Interviewer: The target is a methyltransferase from the Terrabacteria group, possibly one domain of it: MNNKVCVDLIVPSVEERYNVFIPVNKKTIEIIFLLNKAINDMTDGNFLISEHLSLINADTGAIYNVDNTFLENKILNGTKLILL

The starting nanobody, numbered sequentially like the target, is: QVQLVESGGGLVQAGGSLRLSCAASGRTDDDLLIGWFRQAPGKERESVAAIFLKNGNTHYADSVKGRFTISRDNSKNTVYLQMNSLKPEDTAVYYCAALRDWSSSFSSDDFYWGQGTQVTVSS

The two are predicted to dock like this:
Amino acid sequence: MNNKVCVDLIVPSVEERYNVFIPVNKKTIEIIFLLNKAINDMTDGNFLISEHLSLINADTGAIYNVDNTFLENKILNGTKLILL
Amino acid sequence: QVQLVESGGGLVQAGGSLRLSCAASGRTDDDLLIGWFRQAPGKERESVAAIFLKNGNTHYADSVKGRFTISRDNSKNTVYLQMNSLKPEDTAVYYCAALRDWSSSFSSDDFYWGQGTQVTVSS
């Protein structure tokens, strides 16, 4: 049973791209929190941590519901995401 | 060459308004979004507002929702940020930026930024 997806994540504020494995059964708001911490650490504090960021589908421009899991948001392997 | 040129910054009293403009010169037909970012002294750069060019969807930072509006001029490659009810906390250098759609791999050339325009909100 595959319970993770690999996504392409673009973070414009720091001009970085990451390939990230995300558990599908975590709520999107929890994933955003973890991404904030990870990106801030990886950029040596150059990323402003914010619990109010959104995940956005790069191909459609859709803003994902943060109360949904990745599975409920139907985010698949290879999905291109923007964190704003 | 593609350039983004910001204008409209300045000094304003709290509660006031400013309208920022971002004019794009050159080819922009591959752009995915155009947005506004800001960096206050001693702070990291943060997203303020963005508009997705394919469908017109907009996104705003929570700190500016209801006060700022991003829009695009139909006849020009120009994006605006209307800033109302300005607060001292909005003081920052505001940058216009664009992200190009990437096909097979991401490159630093897929981001391009203006030089920035200063917004100062006095109390």
């Amino acid at each position: 049973m595959n319970n993770k997806v690999c996504v392409d994540l673009i973070v414009p504020s720091v001009e970085e791209r990451y390939n990230v494995f995300i558990p599908v059964n975590k709520k999107t708001i929890e994933i955003i929190f973890l991404l904030n911490k990870a990106i801030n650490d990886m950029t040596d504090g150059n990323f402003l941590i914010s619990e109010h960021l959104s995940l956005i589908n790069a191909d459609t421009g859709a803003i994902y519901n943060v109360d949904n899991t990745f599975l409920e948001n139907k985010i698949l392997n290879g999905t291109k995401l923007i964190l704003l | 060459q593609v350039q983004l040129v910001e204008s409209g910054g300045g000094l304003v009293q709290a509660g006031g308004s400013l309208r920022l403009s971002c004019a794009a010169s050159g080819r922009t037909d591959d752009d995915l979004l155009i947005g506004w970012f800001r960096q206050a002294p001693g702070k990291e750069r943060e997203s303020v507002a963005a508009i997705f060019l394919k469908n017109g969807n907009t996104h705003y930072a929570d700190s500016v929702k209801g006060r700022f509006t991003i829009s695009r001029d139909n006849s020009k490659n120009t994006v605006y940020l209307q800033m109302n009810s300005l607060k001292p906390e909005d003081t920052a250098v505001y940058y216009c930026a664009a992200l190009r759609d990437w096909s097979s791999s991401f490159s630093s050339d897929d981001f391009y930024w203006g030089q920035g325009t200063q917004v100062t909100v006095s109390s």

Designer: Every structure and binding outcome here is computed rather than measured.

Interviewer: The first step is L32H, F52L and L99G. In the binder, CDR1's L32 grazes target A58, CDR2's F52 rests on target I56, G61 and I82, and CDR3's L99 meets that same I82. What happens to affinity?

Designer: It is predicted to fall. H32 hydrogen-bonds to the target's A58 backbone, but L52 trades I82 for I63, G99 loses contact and the pose shifts. Uncovering hydrophobic I82 may be the cost.

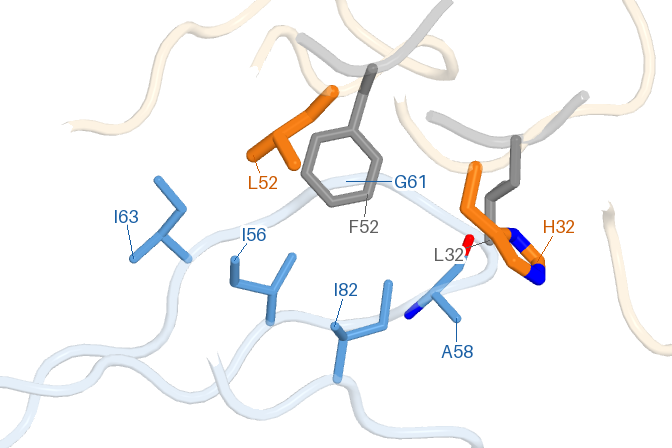
F52L and L32H near target I56, A58 and I82, with old side chains gray, new ones orange and target residues blue. The close-ups each come from a single predicted structure, whose polar contacts are dashed; some don't hold up in repeat predictions, and the text doesn't count them.

Interviewer: Take L32E with F111Y. CDR3's F111 lies against target I10, P12 and E15. Enhancing, neutral or detrimental?

Designer: Detrimental, by prediction. E32 finds no steady partner, and Y111 loses target I10. A hydroxyl may suit this partly hydrophobic patch poorly.

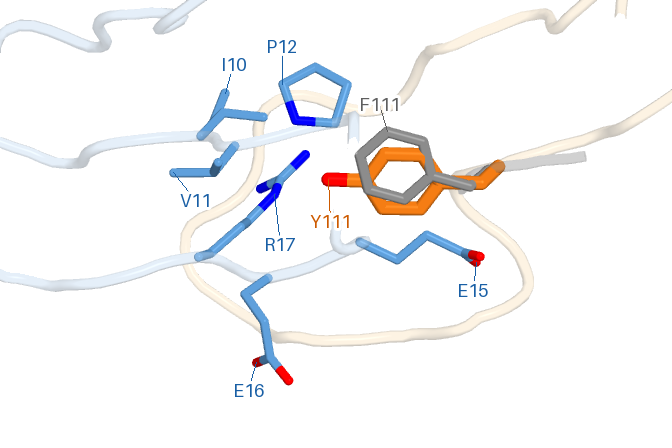
F111Y beside target I10, P12 and E15.

Interviewer: Now L99V, S104K and D109K, all in CDR3. Only L99 has a steady contact, with target I82. Better, worse or a tie?

Designer: Better in the model, so this becomes the parent sequence. V99 settles on target P12, and binder S103 hydrogen-bonds to target K80, though W102 and F106 lose contacts. Neither lysine holds the target; the shorter valine may let the loop reseat.

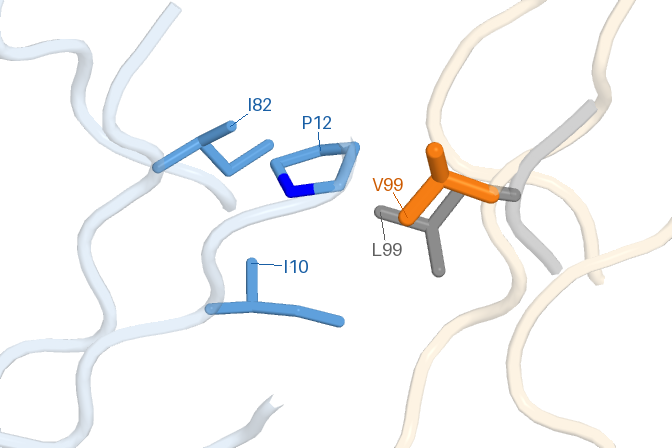
L99V among target I10, P12 and I82.

Interviewer: CDR2's N55 and N57 hydrogen-bond to the target backbone at T60 and G61. Do N55R, N57F and V99Y, which replaces the P12 contact, reduce affinity?

Designer: Yes, predicted affinity drops sharply. R55 bonds to the target's D59 backbone instead, F57 merely leans on T60 and G61, and Y99 moves to I10. Small polar residues probably fit that exposed backbone better.

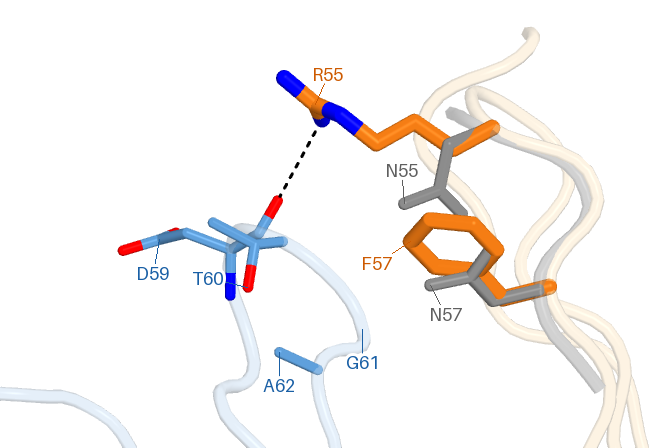
N57F and N55R along target D59, T60 and G61.

Interviewer: In CDR1, D31 has no steady contact and L32 now rests on target A58. Do D31N and L32Y weaken binding?

Designer: No, they are predicted to strengthen it, and both are kept. N31 stays free, while Y32 covers target I10, A58 and D59 and hydrogen-bonds to K80. A ring with a polar tip plausibly suits that mixed surface.

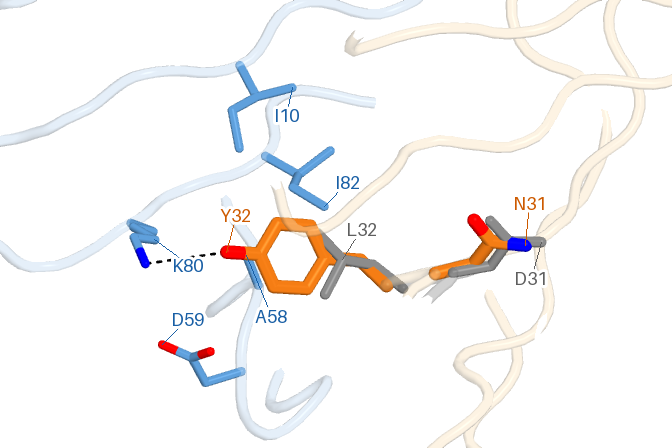
L32Y and D31N near target I10, A58, D59 and K80.

Interviewer: Next come F52V, K54Y and H59Y in CDR2. F52 covers target I56, G61, I82 and L84; K54 brushes D59; H59 hydrogen-bonds to S54 and touches I56 and L84. Is binding raised, lowered or preserved?

Designer: Greatly lowered, by prediction, with no reliable pose. Shrinking one ring and enlarging another may spoil the fit over the target's hydrophobic strands.

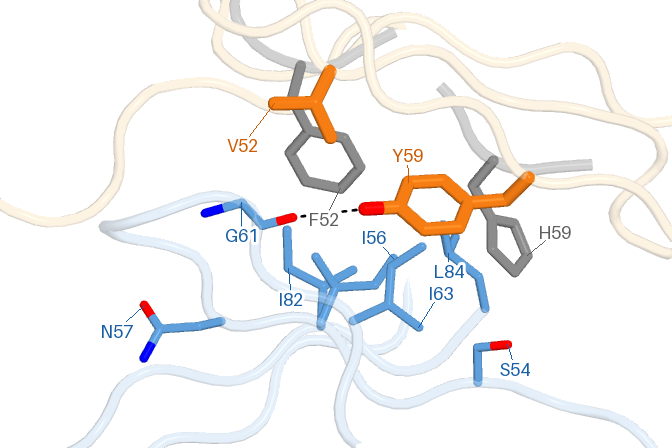
H59Y and F52V near target S54, I56, I82 and L84.

Interviewer: What about K54N, N55S and D101Y? K54 grazes target D59, N55 bonds to T60, and CDR3's D101 forms a salt bridge with K80 while sitting near the like-charged D59.

Designer: Predicted affinity falls steeply. N54 and S55 only skim the target, and Y101 rests on its A58, which binder Y32 abandons along with K80. Losing several polar links probably hurts.

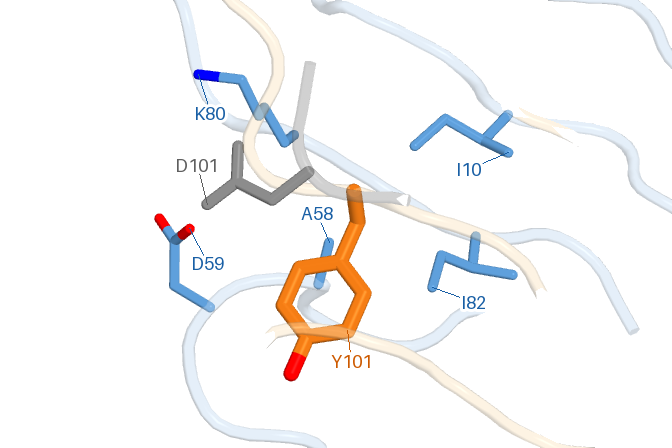
D101Y near target A58, D59 and K80.

Interviewer: How would you classify L33E, N57R and F111V? CDR1's L33 touches target I82, N57 bonds to G61, and F111 spans I10, P12, E15 and E16.

Designer: As strongly detrimental in the model, which finds no dependable pose. Putting charge against an isoleucine and removing a broad ring are both plausible causes.

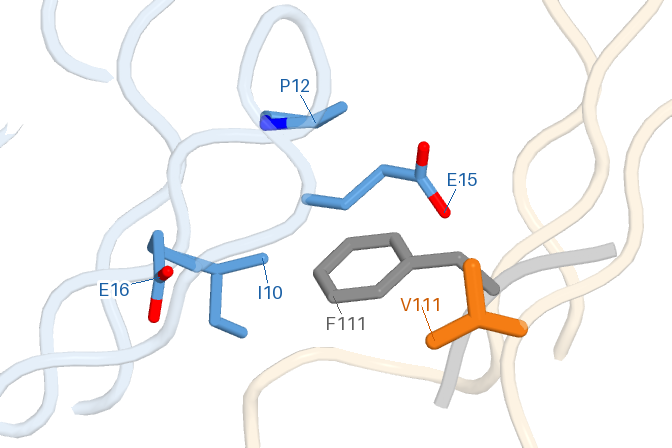
F111V, laid onto the parent's pose, by target I10, P12, E15 and E16.

Interviewer: V99F and D101Y replace the contacts with target P12 and K80. Better, worse or a tie?

Designer: Far worse, computationally, without a trustworthy pose. Two added rings may overcrowd CDR3.

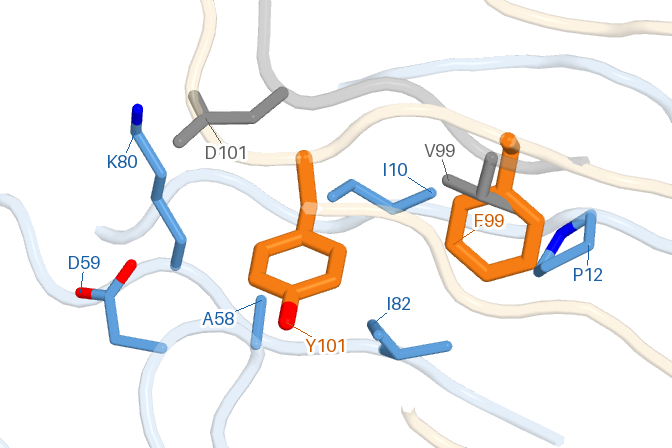
D101Y and V99F near target P12, D59 and K80.

Interviewer: CDR3's W102 lies on target D8, I10 and R17, N57 bonds to G61, and F111 covers the P12 patch. Do N57H, W102T and F111W reduce affinity?

Designer: Yes, heavily, the prediction suggests. No convincing pose emerges, so blame is hard to assign among three disturbed contacts.

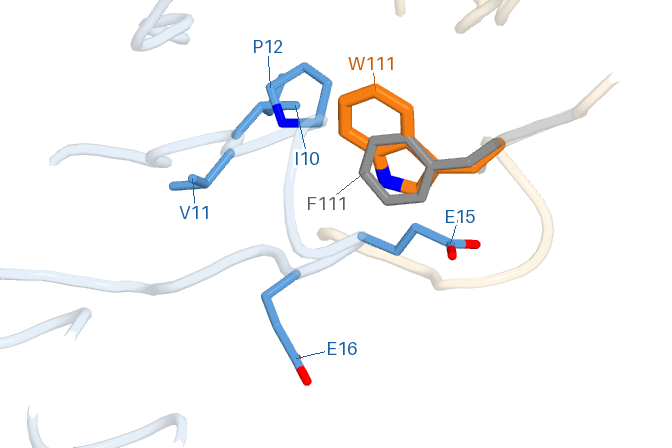
F111W, laid onto the parent's pose, by target I10, P12 and E15.

Interviewer: T28 in CDR1 and L53 in CDR2 have no steady contacts, and D101 sits between target K80 and D59. Do T28I, L53W and D101L weaken binding?

Designer: No, modelled binding improves, giving a new parent sequence. I28 and W53 stay free. L101 touches target I82, and its backbone bonds to R17, while binder Y32 releases A58 and K80 and L33 releases I82. Hydrophobic contact and relief from D59's repulsion may outweigh the lost salt bridge. Tyrosine also removed the charge, so shape probably matters too.

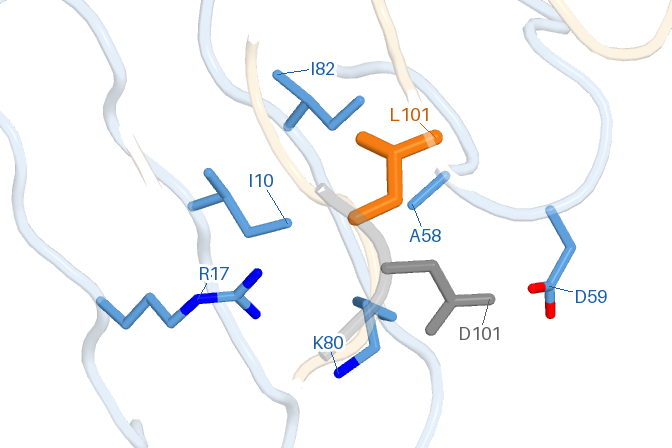
D101L among target R17, D59, K80 and I82.

Interviewer: Consider K54R with CDR3's R100D and S105D. K54 now bonds to the target's D59 backbone, R100's backbone bonds to target R17, and S105 is free. Is binding raised, lowered or preserved?

Designer: About preserved, by prediction, so the parent sequence stays. R54 gains a salt bridge with target D59, to no evident net benefit, and D105 is free. D100 keeps the backbone bond, which needs no particular side chain.

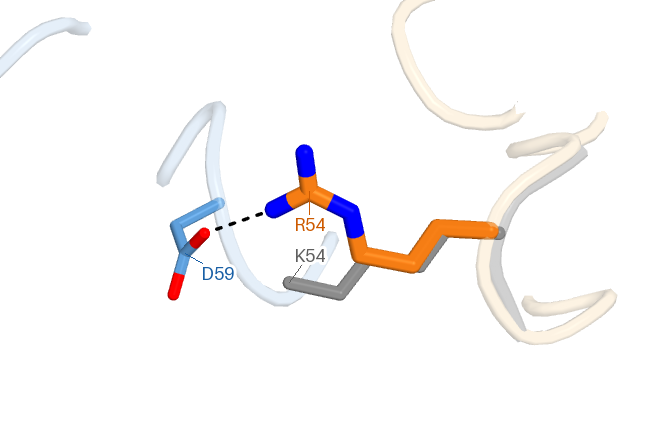
K54R beside target D59.

Interviewer: What do F52Y and D110E do? F52 covers target I56, A58, G61 and I82, and CDR3's D110 forms a salt bridge with R17.

Designer: They reduce predicted affinity. E110 keeps the bridge. Y52 hydrogen-bonds to the target backbone at N57 and A58 but leaves I56, perhaps a poor exchange for hydrophobic contact.

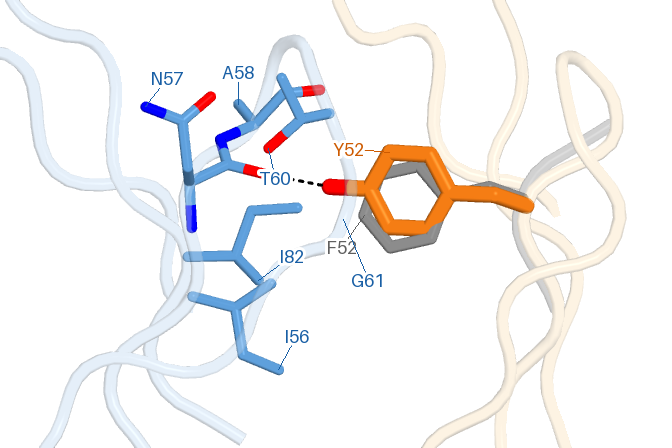
F52Y near target I56, N57, A58 and I82.

Interviewer: And F52Y with N55L and S103Q, where N55 bonds to target T60 and CDR3's S103 brushes R17? Enhancing, neutral or detrimental?

Designer: The prediction is detrimental. Q103 rests on target R17, but Y52 leaves both I56 and I82 despite bonding to the A58 and D59 backbone. L55 touches T60 without a hydrogen bond. Both losses probably count.

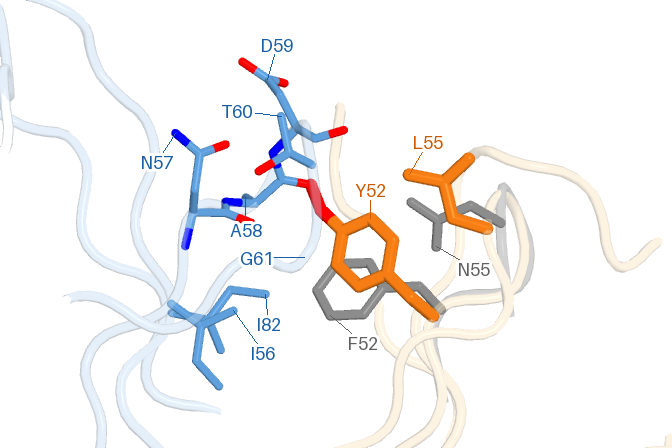
F52Y and N55L near target I56, D59, T60 and I82.

Interviewer: Try F52P, N57L and V99M. F52 covers the target's I56 patch, N57 now bonds to its T60 backbone, and V99 touches P12. Better, worse or a tie?

Designer: Much worse in the model. M99 reaches target P12 and I82, but P52 and L57 only graze the loop around G61. CDR2 seems to lose its grip.

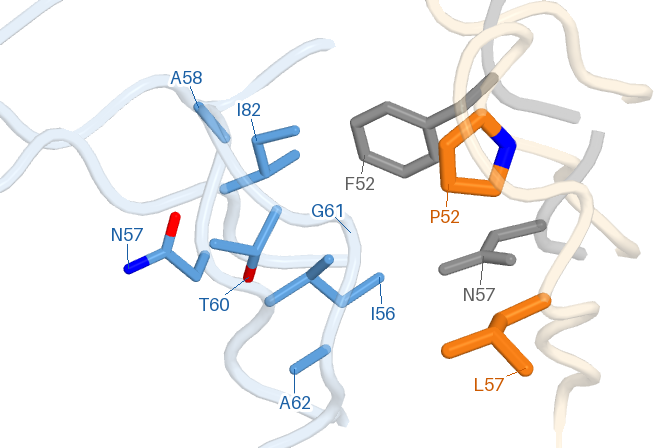
F52P and N57L near target I56, T60 and G61.

Interviewer: V99 touches target P12, L101 touches I82, and the backbones of R100 and L101 bond to R17. Do V99E, R100Y and L101D reduce affinity?

Designer: Yes, expected affinity plunges, and no pose is credible. Two carboxylates facing hydrophobic target residues are a likely reason.

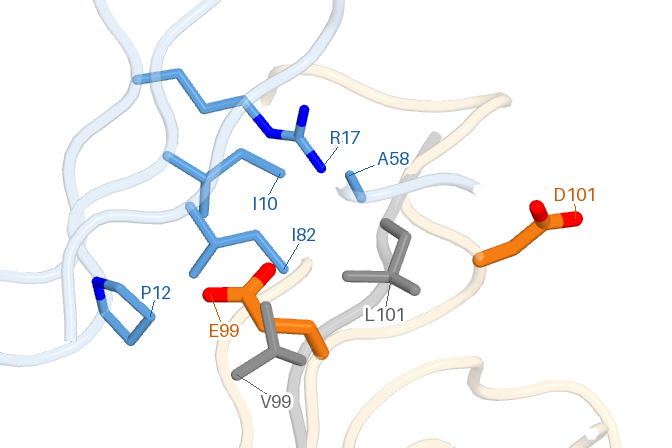
L101D and V99E, laid onto the parent's pose, near target P12, R17 and I82.

Interviewer: Do F52Y, V99I and L101P weaken binding? The old residues hold target I56, P12 and I82 respectively, with L101 also bonding to R17.

Designer: Yes, severely, by prediction. I99 keeps target P12, but Y52 again leaves I56 and I82, and P101 moves to I10 and A58. Both backbone bonds to R17 vanish, probably because proline lacks an amide hydrogen and constrains the loop.

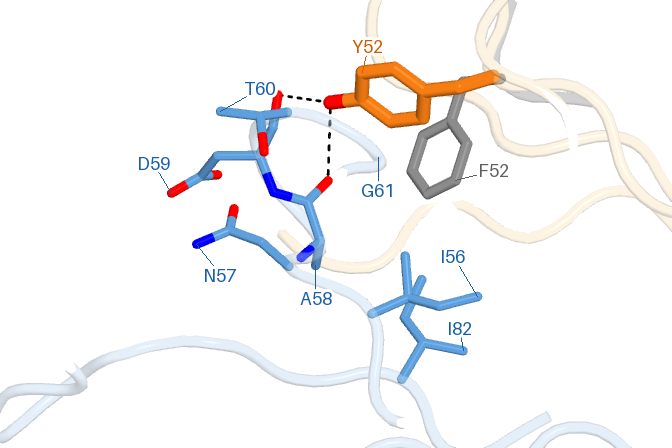
F52Y near target I56, A58, D59 and I82.

Interviewer: Take R100Y, S103T and F111H. R100 bonds to target R17, S103 brushes it, and F111 spans I10, P12, E15 and E16. Is binding raised, lowered or preserved?

Designer: Lowered, the model says. Y100 and T103 behave like their predecessors, while H111 loses target I10 and E16. The smaller, more polar ring is the likeliest cause.

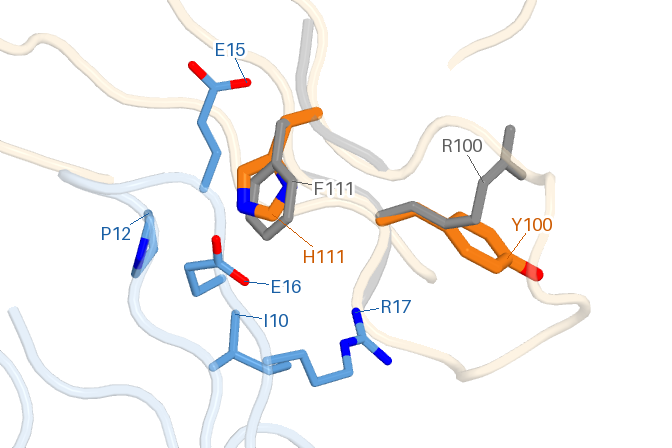
F111H and R100Y near target I10, P12, E16 and R17.

Interviewer: Which design comes out best?

Designer: The one carrying T28I, D31N, L32Y, L53W, L99V, D101L, S104K and D109K, with a confident modelled interface and far better predicted binding than the start: QVQLVESGGGLVQAGGSLRLSCAASGRIDDNYLIGWFRQAPGKERESVAAIFWKNGNTHYADSVKGRFTISRDNSKNTVYLQMNSLKPEDTAVYYCAAVRLWSKSFSSKDFYWGQGTQVTVSS

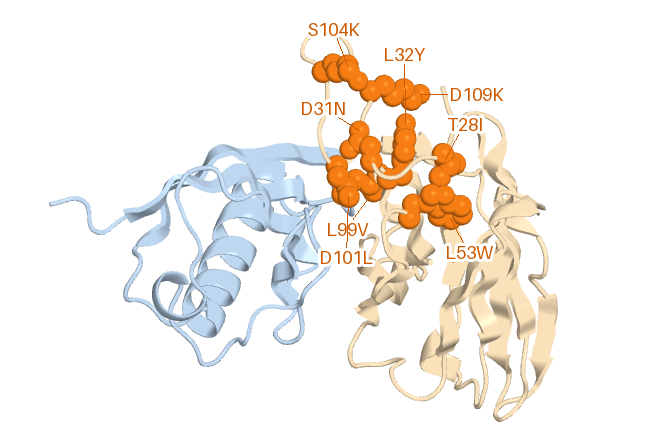
The final complex, with the target pale blue, the binder pale orange and the substituted side chains as orange spheres.

Interviewer: What does this target want from a binder?

Designer: Substitutions came in groups, so individual credit is inferred. The predictions favor hydrophobic cover: binder F52 over target I56 and I82, F111 over I10 and P12, compact V99 on P12, and L101 on I82.

Polar links surround these. Binder N55 and N57 bond to the target's T60 backbone, H59 to its S54, and D110 and the backbone at 100 and 101 to its R17. The framework, never varied, adds binder F37 on target P12 and L84, and R45 and W113 on target E15.

The predictions disfavor replacing either phenylalanine, even with tyrosine, or either CDR2 asparagine. They also argue against rings or charge at binder position 99, and tyrosine, proline or aspartate at 101. An extra hydrogen bond does not seem to repay lost hydrophobic contact.